Interviewer: We start with a 73-residue minibinder against a bacterial HicB-like antitoxin domain-containing protein.

The starting design is MPLSEATRAQLLRLAERKARHSPDPEAVAVFRAMINDPEIAKGEEGGRLKVPLRVRTPSGREYIFAFAIPVKQ

The target is MSYQISVIIEKDEDGYYAYSPQLEGCQSQGDTLEEVKRNIQEAIELYLSTLSEVEKHNLLNREIVTMSIEVNVA

In silico complex, binder last:
């Protein structure tokens, strides 16, 4: 069974942090983008392995939309 | 085998990041308790620390945590 899971990756002064807005508590980190992508994928697999089919339906039945908005602040 | 200082530093950083991103202080407290529990080392497999944890708190809330990070020597 294949699932499409949304991931947000944030870089700060200490490295990369990744989490899924669909899967509360699913997170990881890494020193490089490649590393954190591998780590969060493994974390997602672990998370989903704990879920029943009903739980997957409830958590994955949300629309996730991201966008960039330009604003000017005086 | 006990986790190295380097790996414990990784876990502490992960907890700090969770605290900054989570609006739920109970979830953060449960996460911190998990990473401080010596039993977390049992999740080590093939040079990686793999954690799935499902917990139900006295408030009746249920939390699921999952992460996978490299074990550093």

How does the binder sit?

Designer: Every structure and binding outcome here is a computational prediction, not a measurement. The binder's first helix lies across target Tyr17, Gln27 and Gln29, with arginines reaching Asp12. Its second strand pairs with the target backbone at Gly25 and Gln27. Its first strand runs along a target helix, forming salt bridges to Glu42 and, farther on, Glu55.

Interviewer: What is the verdict on H21R, E44A and K50R together?

Designer: Beneficial, by prediction, so all three carry forward. In the first helix, His21 hydrogen-bonds to target Glu10, whereas arginine forms a salt bridge there and hydrogen-bonds to Tyr19. Binder Arg50 keeps lysine's contacts, and loop position 44 makes no lasting contact either way. The new charge pair may explain the gain, but it isn't tested alone.

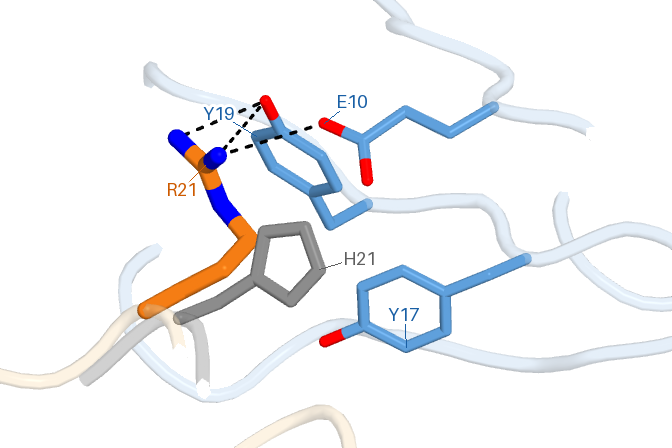
H21R, with the old side chain gray, the new one orange, and target Glu10, Tyr17 and Tyr19 blue. Here and below, any dashes link polar atoms that lie close in one sampled model; a bond that most other predictions lack is treated as absent in the text.

Interviewer: Is the binder worse after R21G, I64F and F67Q than the best design so far?

Designer: Yes, it is predicted to bind far worse, with no reliable placement. Glycine removes the side chain that reaches target Glu10. In the second strand, phenylalanine adds bulk beside target Tyr47, and glutamine makes position 67 polar. Any of these could be responsible.

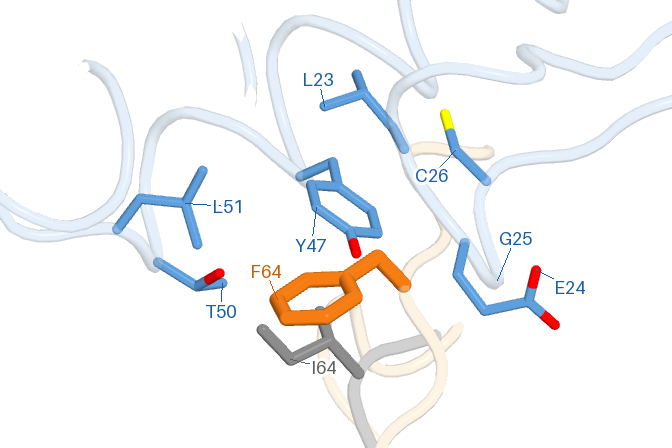
I64F, laid onto the earlier design's pose, near target Gly25, Cys26 and Tyr47.

Interviewer: What consequence does Q10L have for binding?

Designer: Predicted binding becomes weaker. Gln10, in the first helix, has a backbone hydrogen bond with target Gln29, which leucine only grazes. Binder Leu14 also loses its bond to Gln29, so glutamine may help seat this stretch of helix.

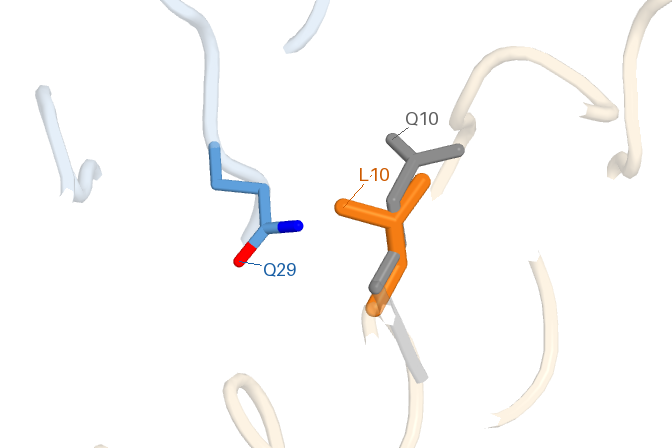
Q10L beside target Gln29.

Interviewer: And the verdict on K18E with R50Y?

Designer: Strongly detrimental in the prediction, which finds no dependable pose. Binder Lys18 normally rests against target Gln27, and Arg50 pairs with target Glu42. Both mutations make the binder less positive, which probably suits this acidic surface poorly.

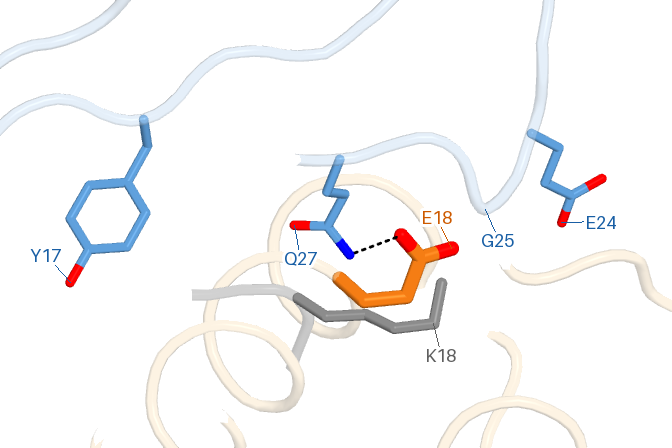
K18E near target Tyr17, Glu24, Gly25 and Gln27.

Interviewer: Does R48W make a worse binder than the best design so far?

Designer: Yes, modelled binding is far worse. Arg48, in the first strand, hydrogen-bonds to target Asn39 and pairs with Glu42. Tryptophan merely leans on Asn39, and binder Arg50 loses its packing against Glu42. Those polar links seem to outweigh any repulsion between Arg48 and target Arg38.

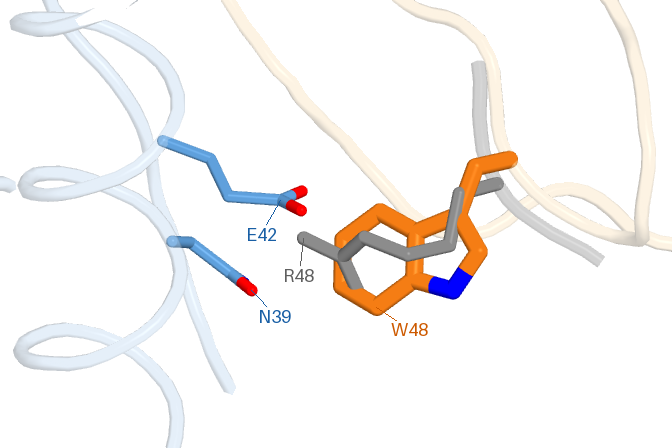
R48W beside target Asn39 and Glu42.

Interviewer: What do L14I and R50N do to binding?

Designer: It is predicted to become much weaker, and the binder's position is uncertain. Binder Leu14 nestles among target Tyr17, Gln27, Ser28 and Gln29, where isoleucine, branching nearer the backbone, may fit badly. Asparagine also cannot replace Arg50's salt bridge to target Glu42. The effects can't be separated.

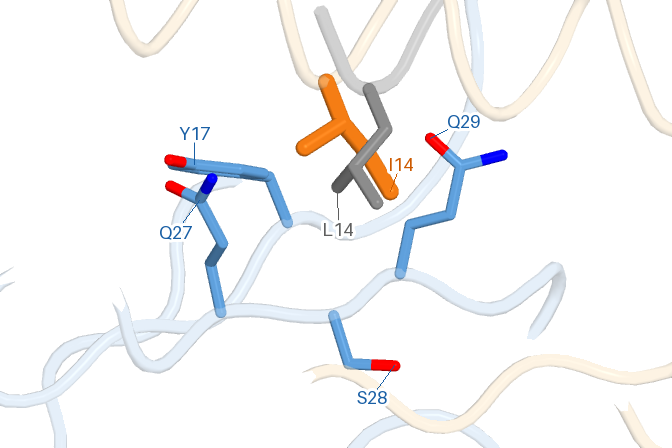
L14I among target Tyr17, Gln27, Ser28 and Gln29.

Interviewer: What is the verdict on R17Y?

Designer: Detrimental, as computed. Arg17, in the first helix, pairs with target Asp12 and hydrogen-bonds to Gln29. The new tyrosine loses both links while still lying against the target's Tyr17, suggesting that packing alone is insufficient here.

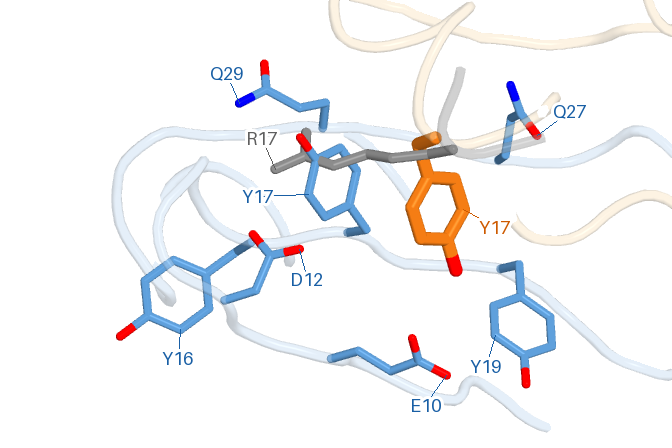
R17Y near target Asp12, Tyr17 and Gln29.

Interviewer: Is the binder worse with F67S and I69V?

Designer: Yes, far worse by prediction, with no trustworthy pose. Phe67 and Ile69, in the second strand, only brush the target, so direct contacts explain little. Shrinking them may loosen the binder's own core.

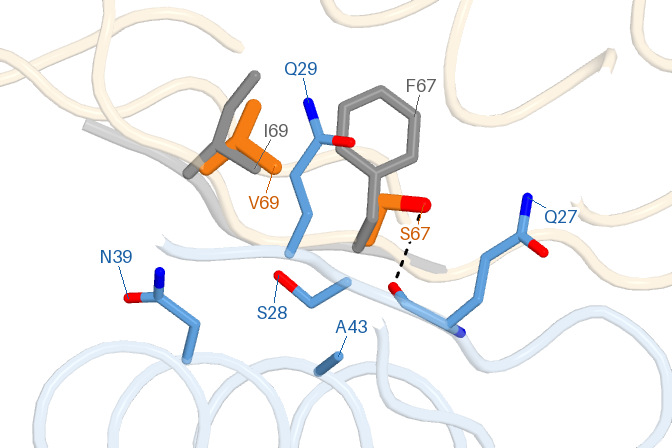
F67S and I69V near target Gln27, Ser28, Gln29, Asn39 and Ala43.

Interviewer: What consequence do K18L and I69L have?

Designer: Predicted binding becomes stronger, and both carry forward. Binder Leu18 lies against target Gln27 as lysine did, while Leu69 skims target Gln29 and Asn39. Binder Phe65 now meets target Gly25, and Arg21 trades its bonds to target Glu10 and Tyr19 for one to Tyr17. Better packing is plausible, though neither mutation can take sole credit.

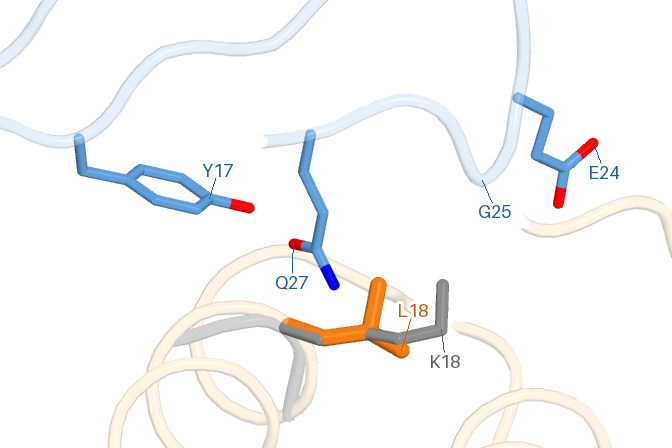
K18L near target Tyr17, Glu24, Gly25 and Gln27.

Interviewer: Your verdict on R17T?

Designer: Strongly detrimental to computed binding. Threonine still touches target Tyr17, but arginine's links to Asp12, Gln29 and the Asp14 backbone disappear, as does binder Gln10's bond to Gln29. This site appears to need reach and positive charge.

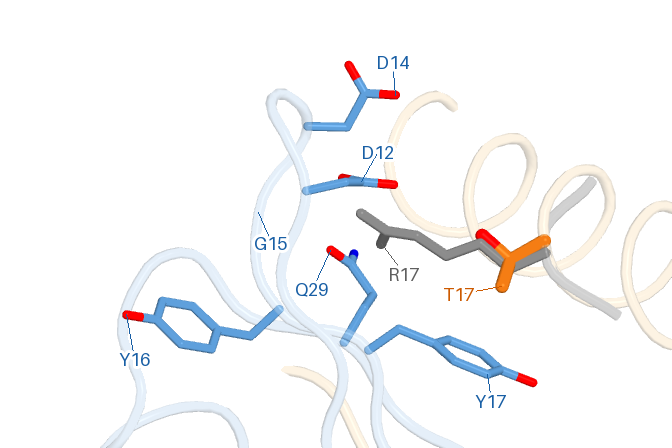
R17T near target Asp12, Asp14, Tyr17 and Gln29.

Interviewer: Is the variant with R21N, F67W and K72L worse than the best design so far?

Designer: Yes, it is expected to bind far worse. Binder Asn21 keeps the hydrogen bond to target Tyr17 but loses Gln27 and Tyr19. Trp67 makes only glancing contact, like phenylalanine, and loop residue 72 loses its light touch on target Asp31. Shorter reach at 21 or crowding at 67 could contribute.

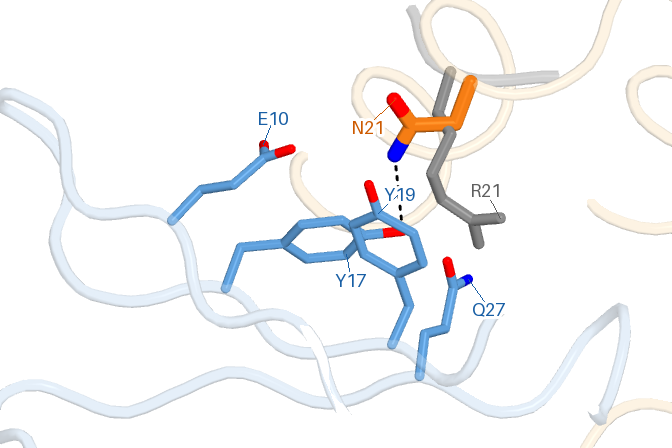
R21N near target Glu10, Tyr17, Tyr19 and Gln27.

Interviewer: How does F31V affect binding?

Designer: Modelled binding becomes much weaker, and no convincing pose emerges. Phe31, in the second helix, hardly reaches target Gln27, so the contacts don't explain this. Its ring may support the binder's fold.

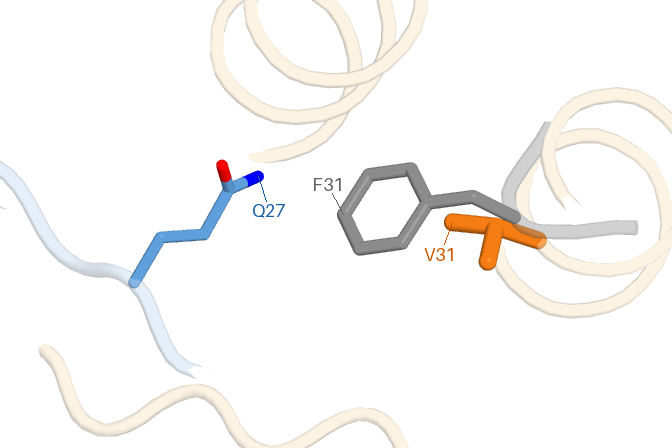
F31V near target Gln27.

Interviewer: What is the verdict on R17K with F31H?

Designer: Detrimental, by prediction. Binder Lys17 keeps the salt bridge to target Asp12 and the packing against Tyr17, but lacks arginine's hydrogen bonds to Asp14 and Gln29. Binder Arg20 also loses Asp12. Charge alone may not suffice, although His31, still at the fringe of the interface, could share the blame.

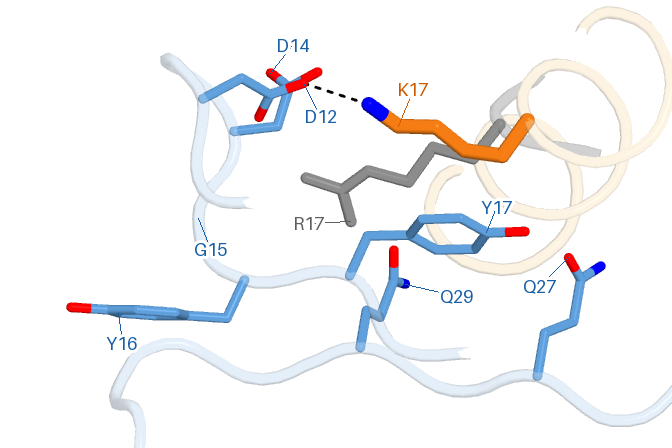
R17K near target Asp12, Asp14, Tyr17 and Gln29.

Interviewer: Is the binder worse after A27Q?

Designer: No, it is predicted to bind better, and the mutation carries forward. Ala27, in the second helix, has no lasting target contact, whereas glutamine just reaches target Glu24 and Gly25. Binder Leu14 regains its backbone bond to target Gln29, while Phe65 loses its packing against Gly25. These small shifts don't clearly explain the gain.

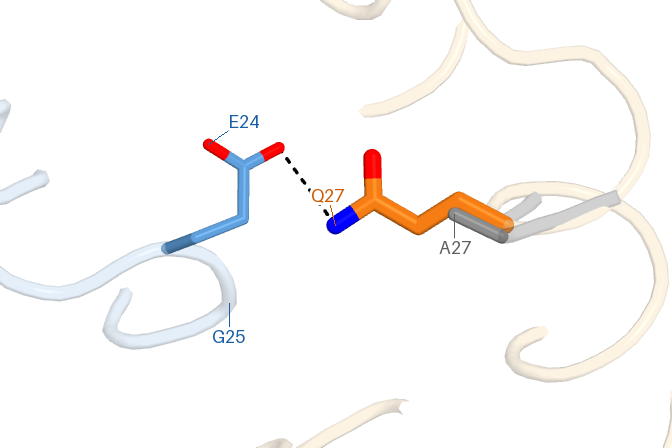
A27Q beside target Glu24 and Gly25.

Interviewer: What consequence do R13K, L18T and A66Q have?

Designer: Predicted binding becomes much weaker. Yet binder Lys13 gains a salt bridge to target Asp14, and Thr18 swaps packing for a hydrogen bond to target Gln27. Gln66 keeps the second strand's backbone pairing and adds contact with target Cys26 and Ala43. The contacts don't explain the loss, though burying a larger polar group beside target Leu46 and Tyr47 may be costly.

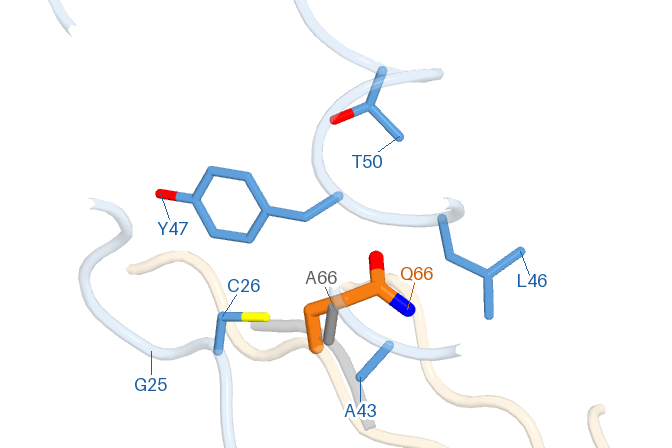
A66Q among target Cys26, Ala43, Leu46 and Tyr47.

Interviewer: And the verdict on L69Q?

Designer: Neutral, as computed, so leucine stays. Glutamine hydrogen-bonds to target Gln29 where leucine packed against it. Meanwhile binder Leu14 loses its bond to Gln29, and Arg50 its packing against target Leu46. The gains and losses may roughly cancel.

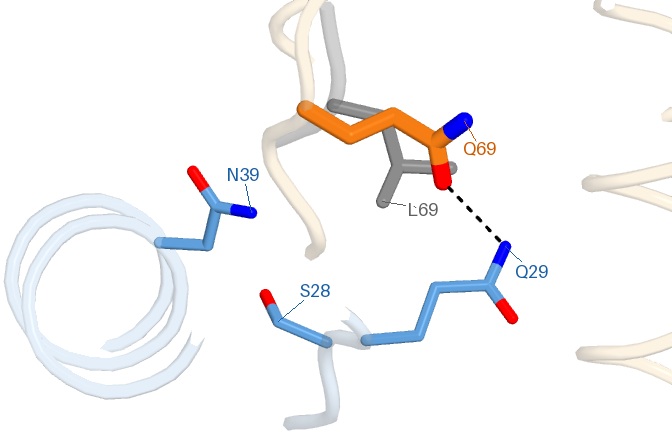
L69Q near target Ser28, Gln29 and Asn39.

Interviewer: Does R54H leave the binder worse than the best design so far?

Designer: Yes, predicted binding is far worse. Arg54, in the first strand, pairs with target Glu55 and hydrogen-bonds to the Thr50 backbone. Histidine holds no stable contact, probably because it is shorter and mostly uncharged.

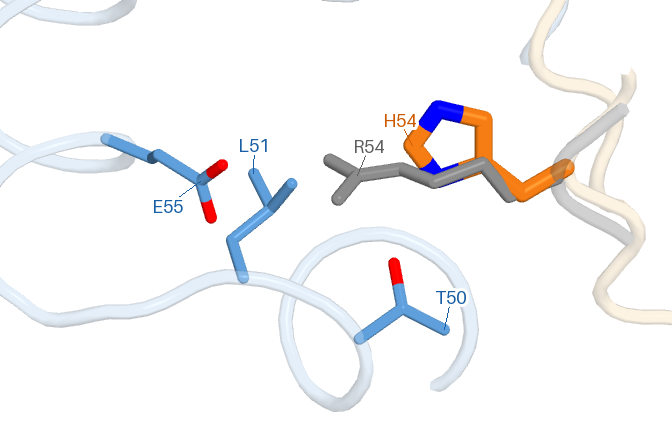
R54H near target Thr50, Leu51 and Glu55.

Interviewer: Which design is best overall?

Designer: The one carrying K18L, H21R, A27Q, E44A, K50R and I69L. It is predicted to bind far better than the start, with a confidently modelled interface.

Its sequence is MPLSEATRAQLLRLAERLARRSPDPEQVAVFRAMINDPEIAKGAEGGRLRVPLRVRTPSGREYIFAFALPVKQ

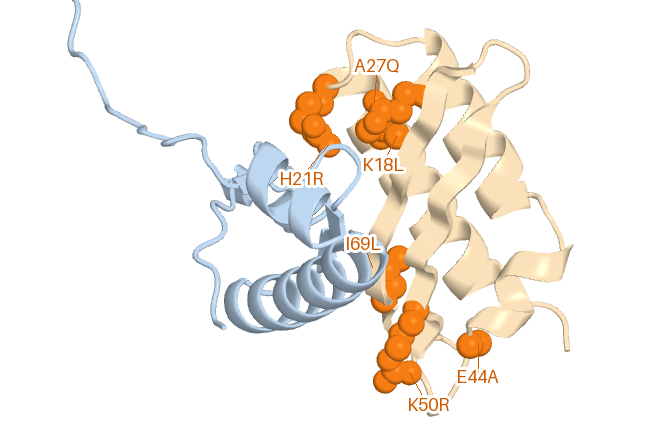
The final complex, with the target pale blue, the binder pale orange, and side chains that differ from the start as orange spheres.

Interviewer: So what does this target want from a binder?

Designer: The predictions favor long, positive side chains facing its acidic residues. Single mutations make the clearest case for binder Arg17 at target Asp12, Arg48 at Glu42 and Arg54 at Glu55, each adding hydrogen bonding to its salt bridge. They also support glutamine at binder positions 10 and 27, and phenylalanine at 31.

Between the charged sites, binder Leu14 and Leu18 cover the target strand around Gln27, while small Ala66 and Ala68 make backbone hydrogen bonds. Keeping these, along with Arg21, Arg50 and Phe67, looks sensible, but the evidence comes from combined mutations or, for Ala68, the structure alone. Position 69 accepts leucine or glutamine.

The predictions argue against replacing the anchoring arginines with short or aromatic residues, and against shrinking the phenylalanines that may hold the binder's fold together, however little of the target they touch.